Substitutions in an antibody Fv against 4a-hydroxytetrahydrobiopterin dehydratase

The target, 4a-hydroxytetrahydrobiopterin dehydratase from Cytophagia: MMWETKENKLYKKFKFADFTQAIKFINQIAELANLVNHHPSILNNYNVVEIWLCTHDDNNQITAKDHELANMINEIK

The starting Fv, its heavy chain (HC) and light chain (LC) each numbered sequentially: VH: QVQLQESGPGLVKPSETLSLTCAVSGYSIDRRSYVGWIRQPPGKGLEWIGSIYGIRRTNYNPSLKSRVTISVDTSKNQFSLKLSSVTAADTAVYYCAGRKLTIYYKDNWGQGTLVTVSS VL: QSVLTQPPSVSAAPGQKVTISCSGSSSNTGFPVISWYQQLPGTAPKKLIYDNKKRPSGIPDRFSGSKSGTSATLGITGLQTGDEADYYCGTWDGRNRLVFGGGTKLEIK

Here is the predicted structure of the unmutated complex.
């Protein structure tokens, strides 16, 4: 499943076997986000994680920062 | 002030391994460094070979992936390229390039080094 | 297989204006964020434009970038003989790969 543009943000939904795997995924995202100093919006409901990316410094536009982090998140697992 | 400089043999025999090193000055290679290699056959366009970030996280061009290794030596502030089993098609100018992950708009390129694959 | 398509060459006279196009072959995000590079003869590429339209420090405003639909455009006004170079668009594709266009040779005639 690919990232999509939703309300001027990159968006992707991830589904896992259980809550433990969803939280593990979120912690891996946190490590990457801190590495690039660029942080997503994250919504977690049980085994589902939804991610939104945009760049607030650039009038909430999608920039190369957003694409870079999205690509790094895709490499998890 | 930041400088990247390629070094290595300018002539490599077919079937051997092309080996290049990029020396970095003006900053230390660390977990927030994004560095990589790009090549350009004479008279042709740019081709990305691969990149490494977070010291060990590699990403390679799929057309080259089976033959490419990129690594970092933090103690020497250098990173390297090895391309195995070369042919004449691997003759190109090889550039190293780099930036910090947090400064994505400010990349630095080396001057390039020509590597010729010939018997 | 992500491909960025550019015309092989463009030409214009000194003082004139030129545009160079870059078309993407795939993206579900409406076309990826584009950078533009200038490669003067015998030198390494130099970034002219990032994030579709932003200029790094030191790049004069006669270089401009725009993105519309499935394509991006580099504009150069007030052409000088020193602008004769190869120009490349570049982007990260959806698989964390750096993809360059084939390049456009600008001839000043």
């Amino acid at each position: 499943m690919m990232w999509e543009t939703k309300e001027n943000k990159l968006y992707k939904k991830f589904k896992f076997a259980d809550f433990t795997q969803a939280i593990k995924f979120i912690n891996q995202i946190a490590e990457l986000a801190n590495l690039v100093n660029h942080h997503p919006s994250i919504l977690n409901n049980y085994n589902v994680v939804e991610i939104w990316l945009c760049t607030h410094d650039d009038n909430n536009q999608i920039t190369a920062k957003d694409h870079e982090l999205a690509n790094m998140i895709n490499e998890i697992k | 002030q930041v400088q990247l400089q390629e070094s290595g043999p300018g002539l490599v025999k077919p079937s051997e391994t092309l080996s290049l090193t990029c020396a970095v000055s003006g900053y230390s290679i660390d977990r927030r460094s994004y560095v990589g290699w790009i090549r350009q056959p004479p008279g042709k366009g740019l081709e990305w070979i691969g990149s490494i970030y977070g010291i060990r996280r590699t990403n390679y061009n799929p057309s080259l992936k089976s033959r490419v290794t990129i690594s970092v030596d933090t103690s020497k502030n250098q990173f390297s390229l090895k391309l195995s089993s070369v042919t004449a098609a691997d003759t190109a100018v090889y550039y190293c390039a780099g930036r910090k992950l947090t400064i994505y708009y400010k990349d630095n390129w080396g001057q390039g080094t020509l590597v010729t694959v010939s018997s | 297989q992500s491909v960025l398509t550019q015309p092989p060459s463009v030409s214009a006279a000194p003082g004139q204006k030129v545009t160079i196009s870059c078309s993407g072959s795939s993206s579900n995000t409406g076309f990826p964020v584009i950078s533009w590079y200038q490669q003067l003869p015998g030198t390494a590429p130099k970034k002219l434009i990032y994030d579709n339209k932003k200029r790094p420090s030191g790049i004069p405003d006669r270089f401009s970038g725009s993105k519309s639909g499935t394509s991006a455009t580099l504009g150069i006004t007030g052409l000088q003989t020193g602008d004769e170079a190869d120009y490349y668009c570049g982007t990260w594709d959806g698989r964390n790969r750096l993809v360059f266009g084939g390049g456009t040779k600008l001839e000043i005639k």

All structures and binding effects here are model predictions, so experiments might show something different.

What happens with HC N59R and T102K, when N59 in CDR-H2 grazes target E75 and T102 in CDR-H3 rests on target V36?

Result: Predicted binding stays about level, and the starting design remains the current lead. R59 forms a salt bridge with target E75 and K102 adds contact with target N37, but HC R32 loses its hydrogen bond to the target's N34 backbone. Gains and losses may cancel.

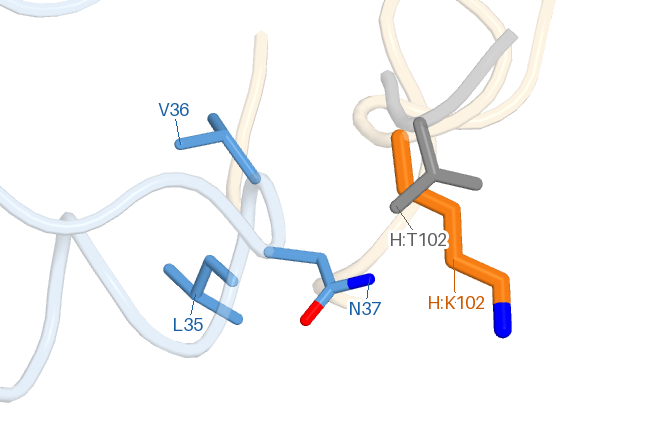
HC T102K beside target L35, V36 and N37, with the old side chain gray, the new one orange and the target's residues blue. In every panel, a dashed line is a polar contact in that particular model; a bond that most other predictions lack is treated as absent in the text.

How does HC L101F fare, given that this CDR-H3 leucine nestles against target L35 and V36?

Result: No real change in binding is predicted, so it is not kept. The ring holds those contacts and reaches target M72, while HC T102 slips off target V36. This greasy patch seems to accept either hydrophobic residue.

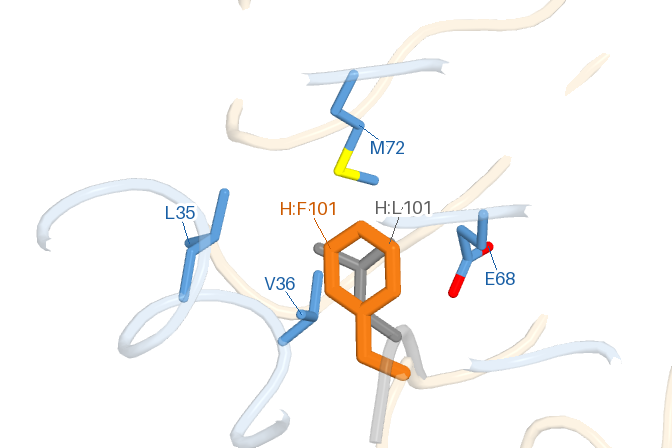
HC L101F with target L35, V36, E68 and M72.

What if HC L101F comes with LC V33I, G94N and N96G? V33 in CDR-L1 lies against target I62, T63, A64 and H67. In CDR-L3, G94 has no lasting contact, while N96 touches target N71 and hydrogen-bonds to E75.

Result: The set is predicted to diminish binding and is dropped. The Fv cannot be placed reliably. Since L101F alone is tolerated, the LC substitutions are the likelier cause, perhaps through loss of N96's polar side chain.

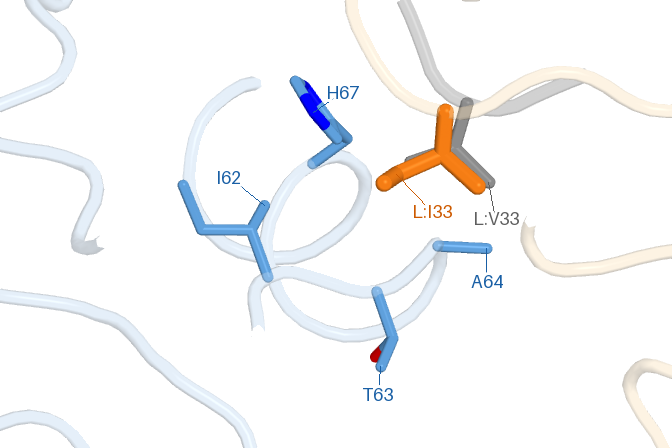
LC V33I with target I62, T63, A64 and H67.

What about HC L101G with LC G94D, replacing the leucine on target L35 and V36 and a glycine with no stable contact?

Result: This pair is predicted to diminish binding sharply and is discarded. No dependable complex emerges. Glycine plausibly leaves the hydrophobic patch uncovered and loosens CDR-H3, though this step cannot separate the two substitutions.

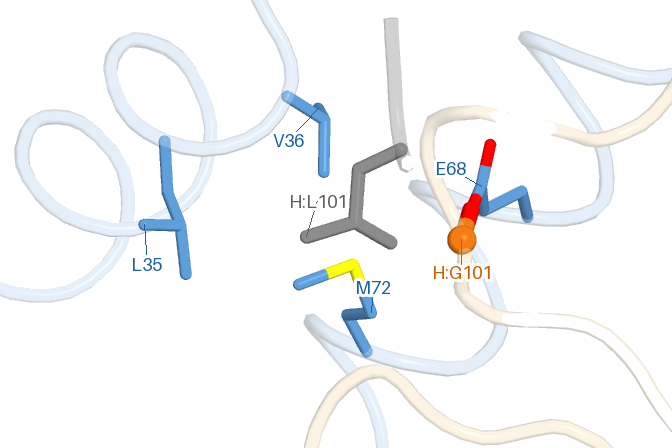
HC L101G with target L35, V36, E68 and M72.

What does HC T102E do on its own, at the threonine touching target V36?

Result: It is predicted to boost binding and becomes the current lead. Glutamate shifts the contact to target N37, whose amide may suit a long side chain that accepts hydrogen bonds. Elsewhere, LC W92 meets target E68, and HC R31 loses its salt bridge to target E31.

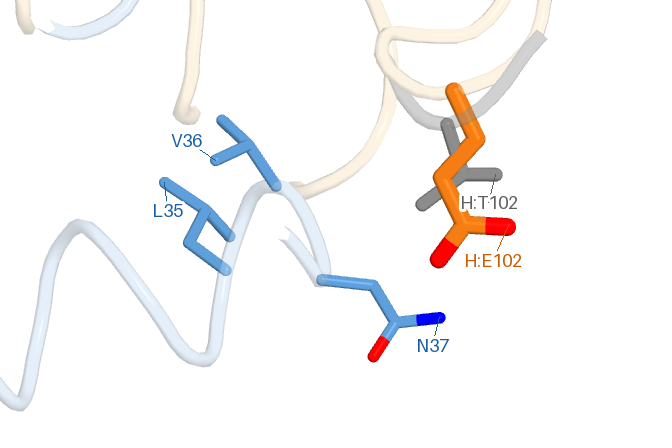
HC T102E with target L35, V36 and N37.

Suppose HC E102T is paired with LC V33F, where E102 touches target N37 and V33 touches target I62, T63 and H67?

Result: Together they are predicted to diminish binding, so the current lead stands. T102 touches target V36 and N37, and F33 adds target A64, but LC D51 loses its hold on target T63 and the A64 backbone. The ring may crowd D51, although undoing the glutamate could itself explain the decline.

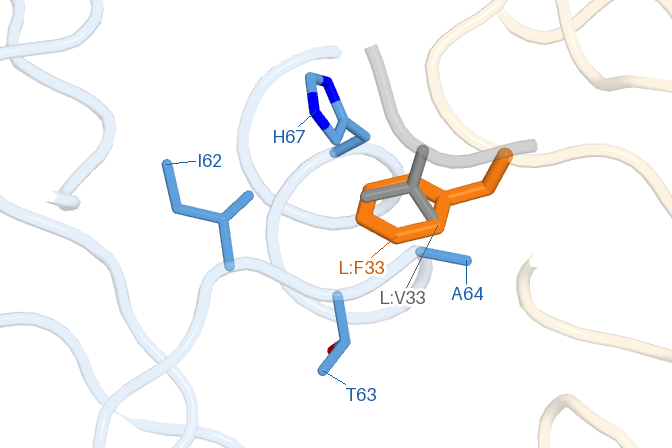
LC V33F with target I62, T63, A64 and H67.

What follows from HC Y34L and LC W92Q, when Y34 in CDR-H1 skims target E68 and W92 in CDR-L3 presses against it?

Result: The pair is predicted to boost binding greatly, giving a new current lead. L34 stays peripheral, while Q92 hydrogen-bonds to target E68. The LC D93 backbone bonds to target N71, and HC R31 replaces HC R57 in pairing with target E31. An amide probably suits E68's carboxylate better than a bulky ring does, but neither substitution is tested alone.

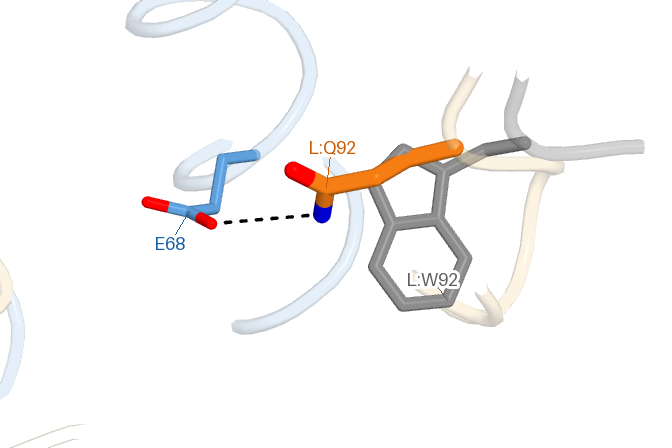
LC W92Q near target E68, with the old binder laid onto the new pose.

How do HC Y104T and LC D51S fare? Y104 in CDR-H3 covers target A64 and K65, and D51 in CDR-L2 touches target T63 and hydrogen-bonds to the A64 backbone.

Result: They are predicted to diminish binding and are set aside. Both replacements only brush the target, probably being too short to maintain the packing and hydrogen bond around target A64.

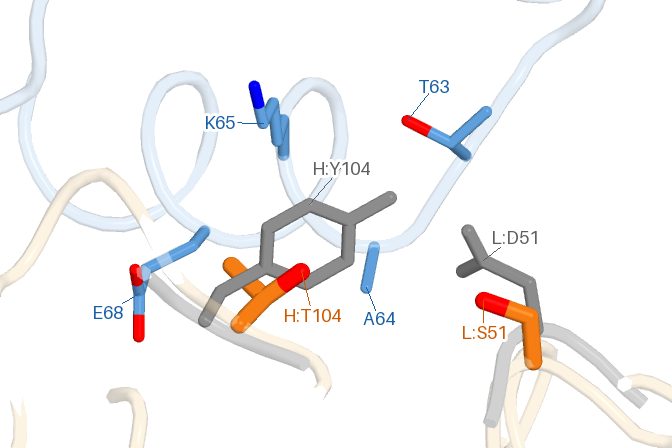
HC Y104T and LC D51S with target T63, A64, K65 and E68.

What comes of HC R32K with LC V33A, G94D and R95K? R32 in CDR-H1 leans on target L35, V33 touches target A64, G94 grazes target N71, and R95 in CDR-L3 forms a salt bridge with target E75.

Result: This combination is predicted to boost binding and takes over as the current lead. Each position keeps its contact, and HC R57 regains a salt bridge to target E31. That may help, but the contacts single out no substitution. G94D's presence here points to L101G as the likelier culprit in their earlier pairing.

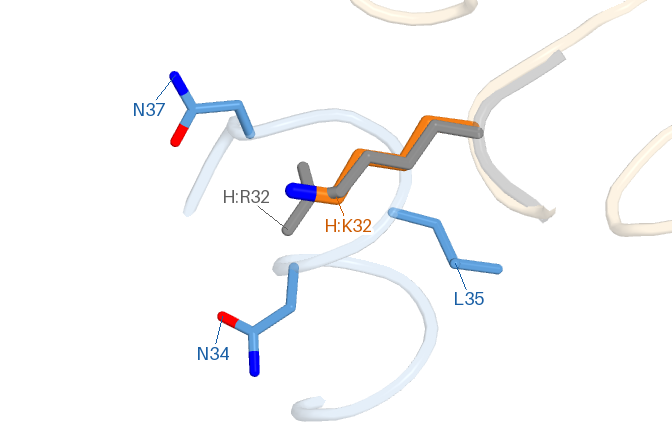
HC R32K with target N34, L35 and N37.

What if the HC takes K32V, Y53I, E102T and Y104D? K32 touches target L35, Y53 in CDR-H2 rests on target M72, E102 hydrogen-bonds to target N37, and Y104 covers target A64 and K65.

Result: The group is predicted to diminish binding severely and is not kept. The complex is too uncertain to read. Losing aromatic packing along with the bond to target N37 could be responsible.

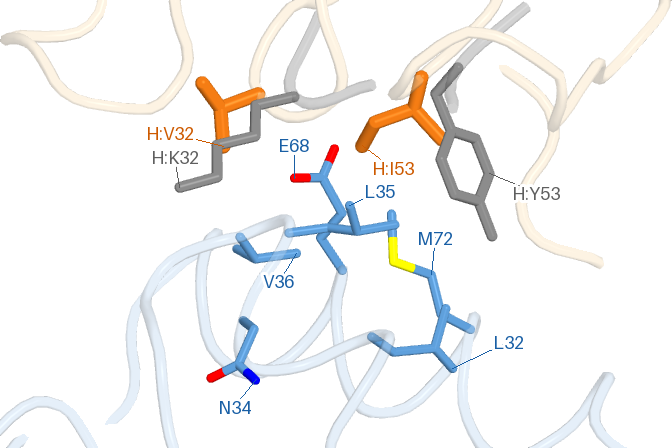
HC Y53I and K32V, laid onto the earlier design's pose, with target L32, N34, L35, V36, E68 and M72.

What is the effect of LC D93N, at a CDR-L3 residue whose backbone hydrogen-bonds to target N71?

Result: Binding is predicted to hold steady, and D93 stays. The bond persists, presumably because it does not depend on the side chain's charge.

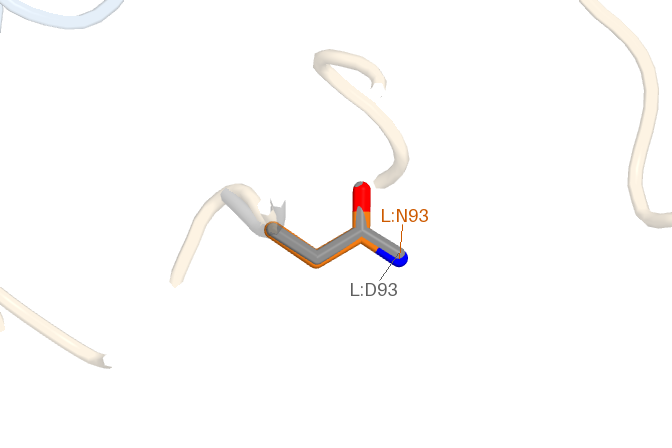
A close-up of LC D93N, with no target residue near enough to be drawn.

And HC R57K, where the CDR-H2 arginine forms a salt bridge with target E31?

Result: Predicted binding hardly moves, so R57 is retained. Lysine gives up the bridge and just brushes target L32, suggesting that this ion pair contributes little.

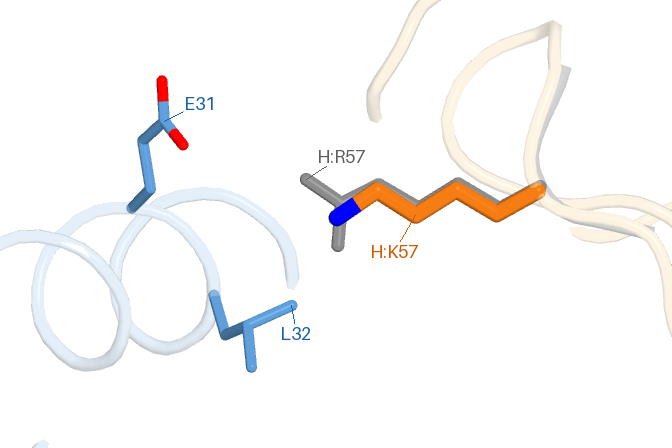
HC R57K with target E31 and L32.

How do HC R57F and E102W fare with LC Q92K and D93L? R57 pairs with target E31, while E102, Q92 and the D93 backbone hydrogen-bond to target N37, E68 and N71 respectively.

Result: These are predicted to diminish binding steeply and are left behind. With no trustworthy placement, the cause is uncertain, though disturbing the bonds to target N37 and E68 is a reasonable guess.

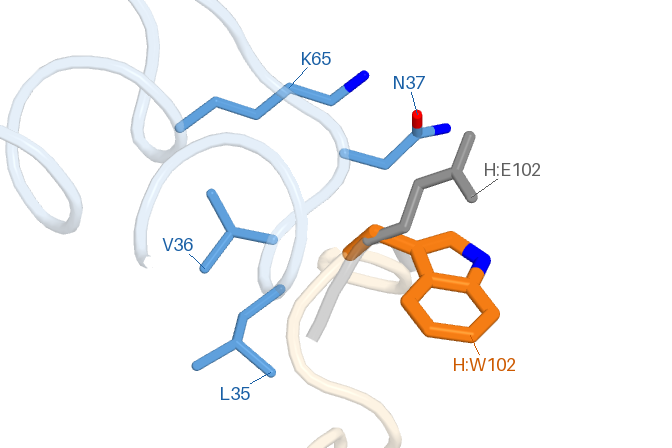
HC E102W with target L35, V36, N37 and K65.

What about HC R31D, R57E and R99Y with LC T29W? R31 in CDR-H1 touches target L35 and, like R57, pairs with target E31. R99 in CDR-H3 pairs with target E68, and T29 in CDR-L1 has no regular partner.

Result: The set is predicted to diminish binding heavily, leaving the current lead in place. No convincing complex forms. Stripping positive charge from a surface facing glutamates, and adding acids there, probably hurts, but individual effects are unknown.

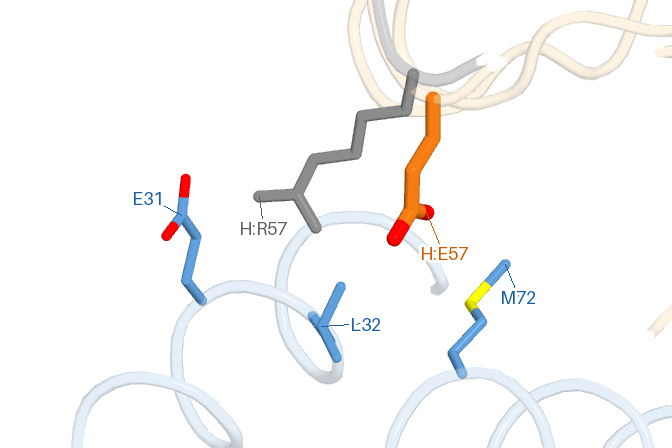
HC R57E, laid onto the earlier design's pose, with target E31, L32 and M72.

What happens with HC R31E and LC T29R, when R31 engages target E31 and L35 and T29 has no steady contact?

Result: The prediction is for roughly unchanged binding, and neither is adopted. HC E31 keeps target L35 but loses the salt bridge. LC R29 touches target W3, L10 and H67 and hydrogen-bonds to target N71 and, through backbone, T5, while LC P32 leaves target H67. The new contacts may offset the losses.

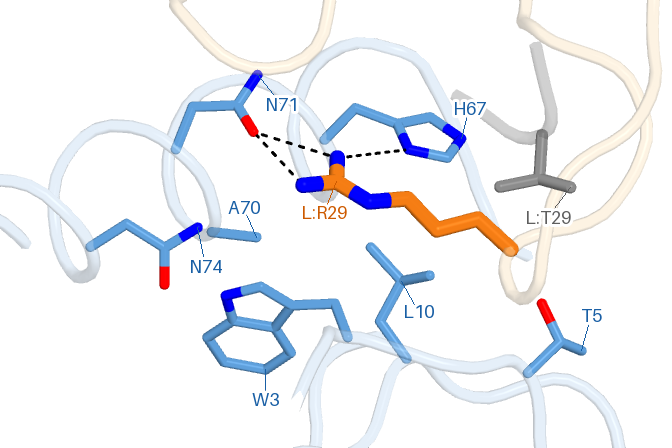
LC T29R with target W3, T5, L10, H67, A70, N71 and N74, the old binder laid onto the new pose.

The best design overall carries HC R32K, Y34L and T102E with LC V33A, W92Q, G94D and R95K. It has a confidently modelled interface and is predicted to bind far better than the start.

Its sequence: VH: QVQLQESGPGLVKPSETLSLTCAVSGYSIDRKSLVGWIRQPPGKGLEWIGSIYGIRRTNYNPSLKSRVTISVDTSKNQFSLKLSSVTAADTAVYYCAGRKLEIYYKDNWGQGTLVTVSS VL: QSVLTQPPSVSAAPGQKVTISCSGSSSNTGFPAISWYQQLPGTAPKKLIYDNKKRPSGIPDRFSGSKSGTSATLGITGLQTGDEADYYCGTQDDKNRLVFGGGTKLEIK

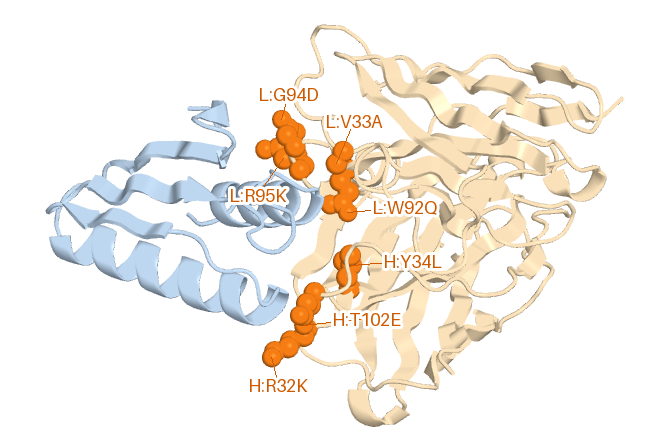
The whole final complex, with the target pale blue, the binder pale orange and side chains that differ from the start as orange spheres.

What does this target want from a binder? The predictions favor hydrophobic cover: leucine or phenylalanine at HC 101 over target L35 and V36, HC Y53 on target M72, and HC Y104 on target A64 and K65. They favor glutamate at HC 102 beside target N37, the only gain traced to a single substitution. LC Q92 facing target E68, alongside HC L34, accompanies the largest gain. The best design also keeps LC D51 at the target's A64 backbone, a small LC A33 nearby, and LC N96 bonding to target E68 and N71.

Positive side chains at HC 99, LC 95 and LC 54 complement target E68, E75 and D58, while individual salt bridges to target E31 appear more dispensable. The predictions argue against glycine at HC 101, shortening HC Y104 and LC D51 together, and removing several charged or hydrogen-bonding contacts at once, though these warnings all rest on combined substitutions.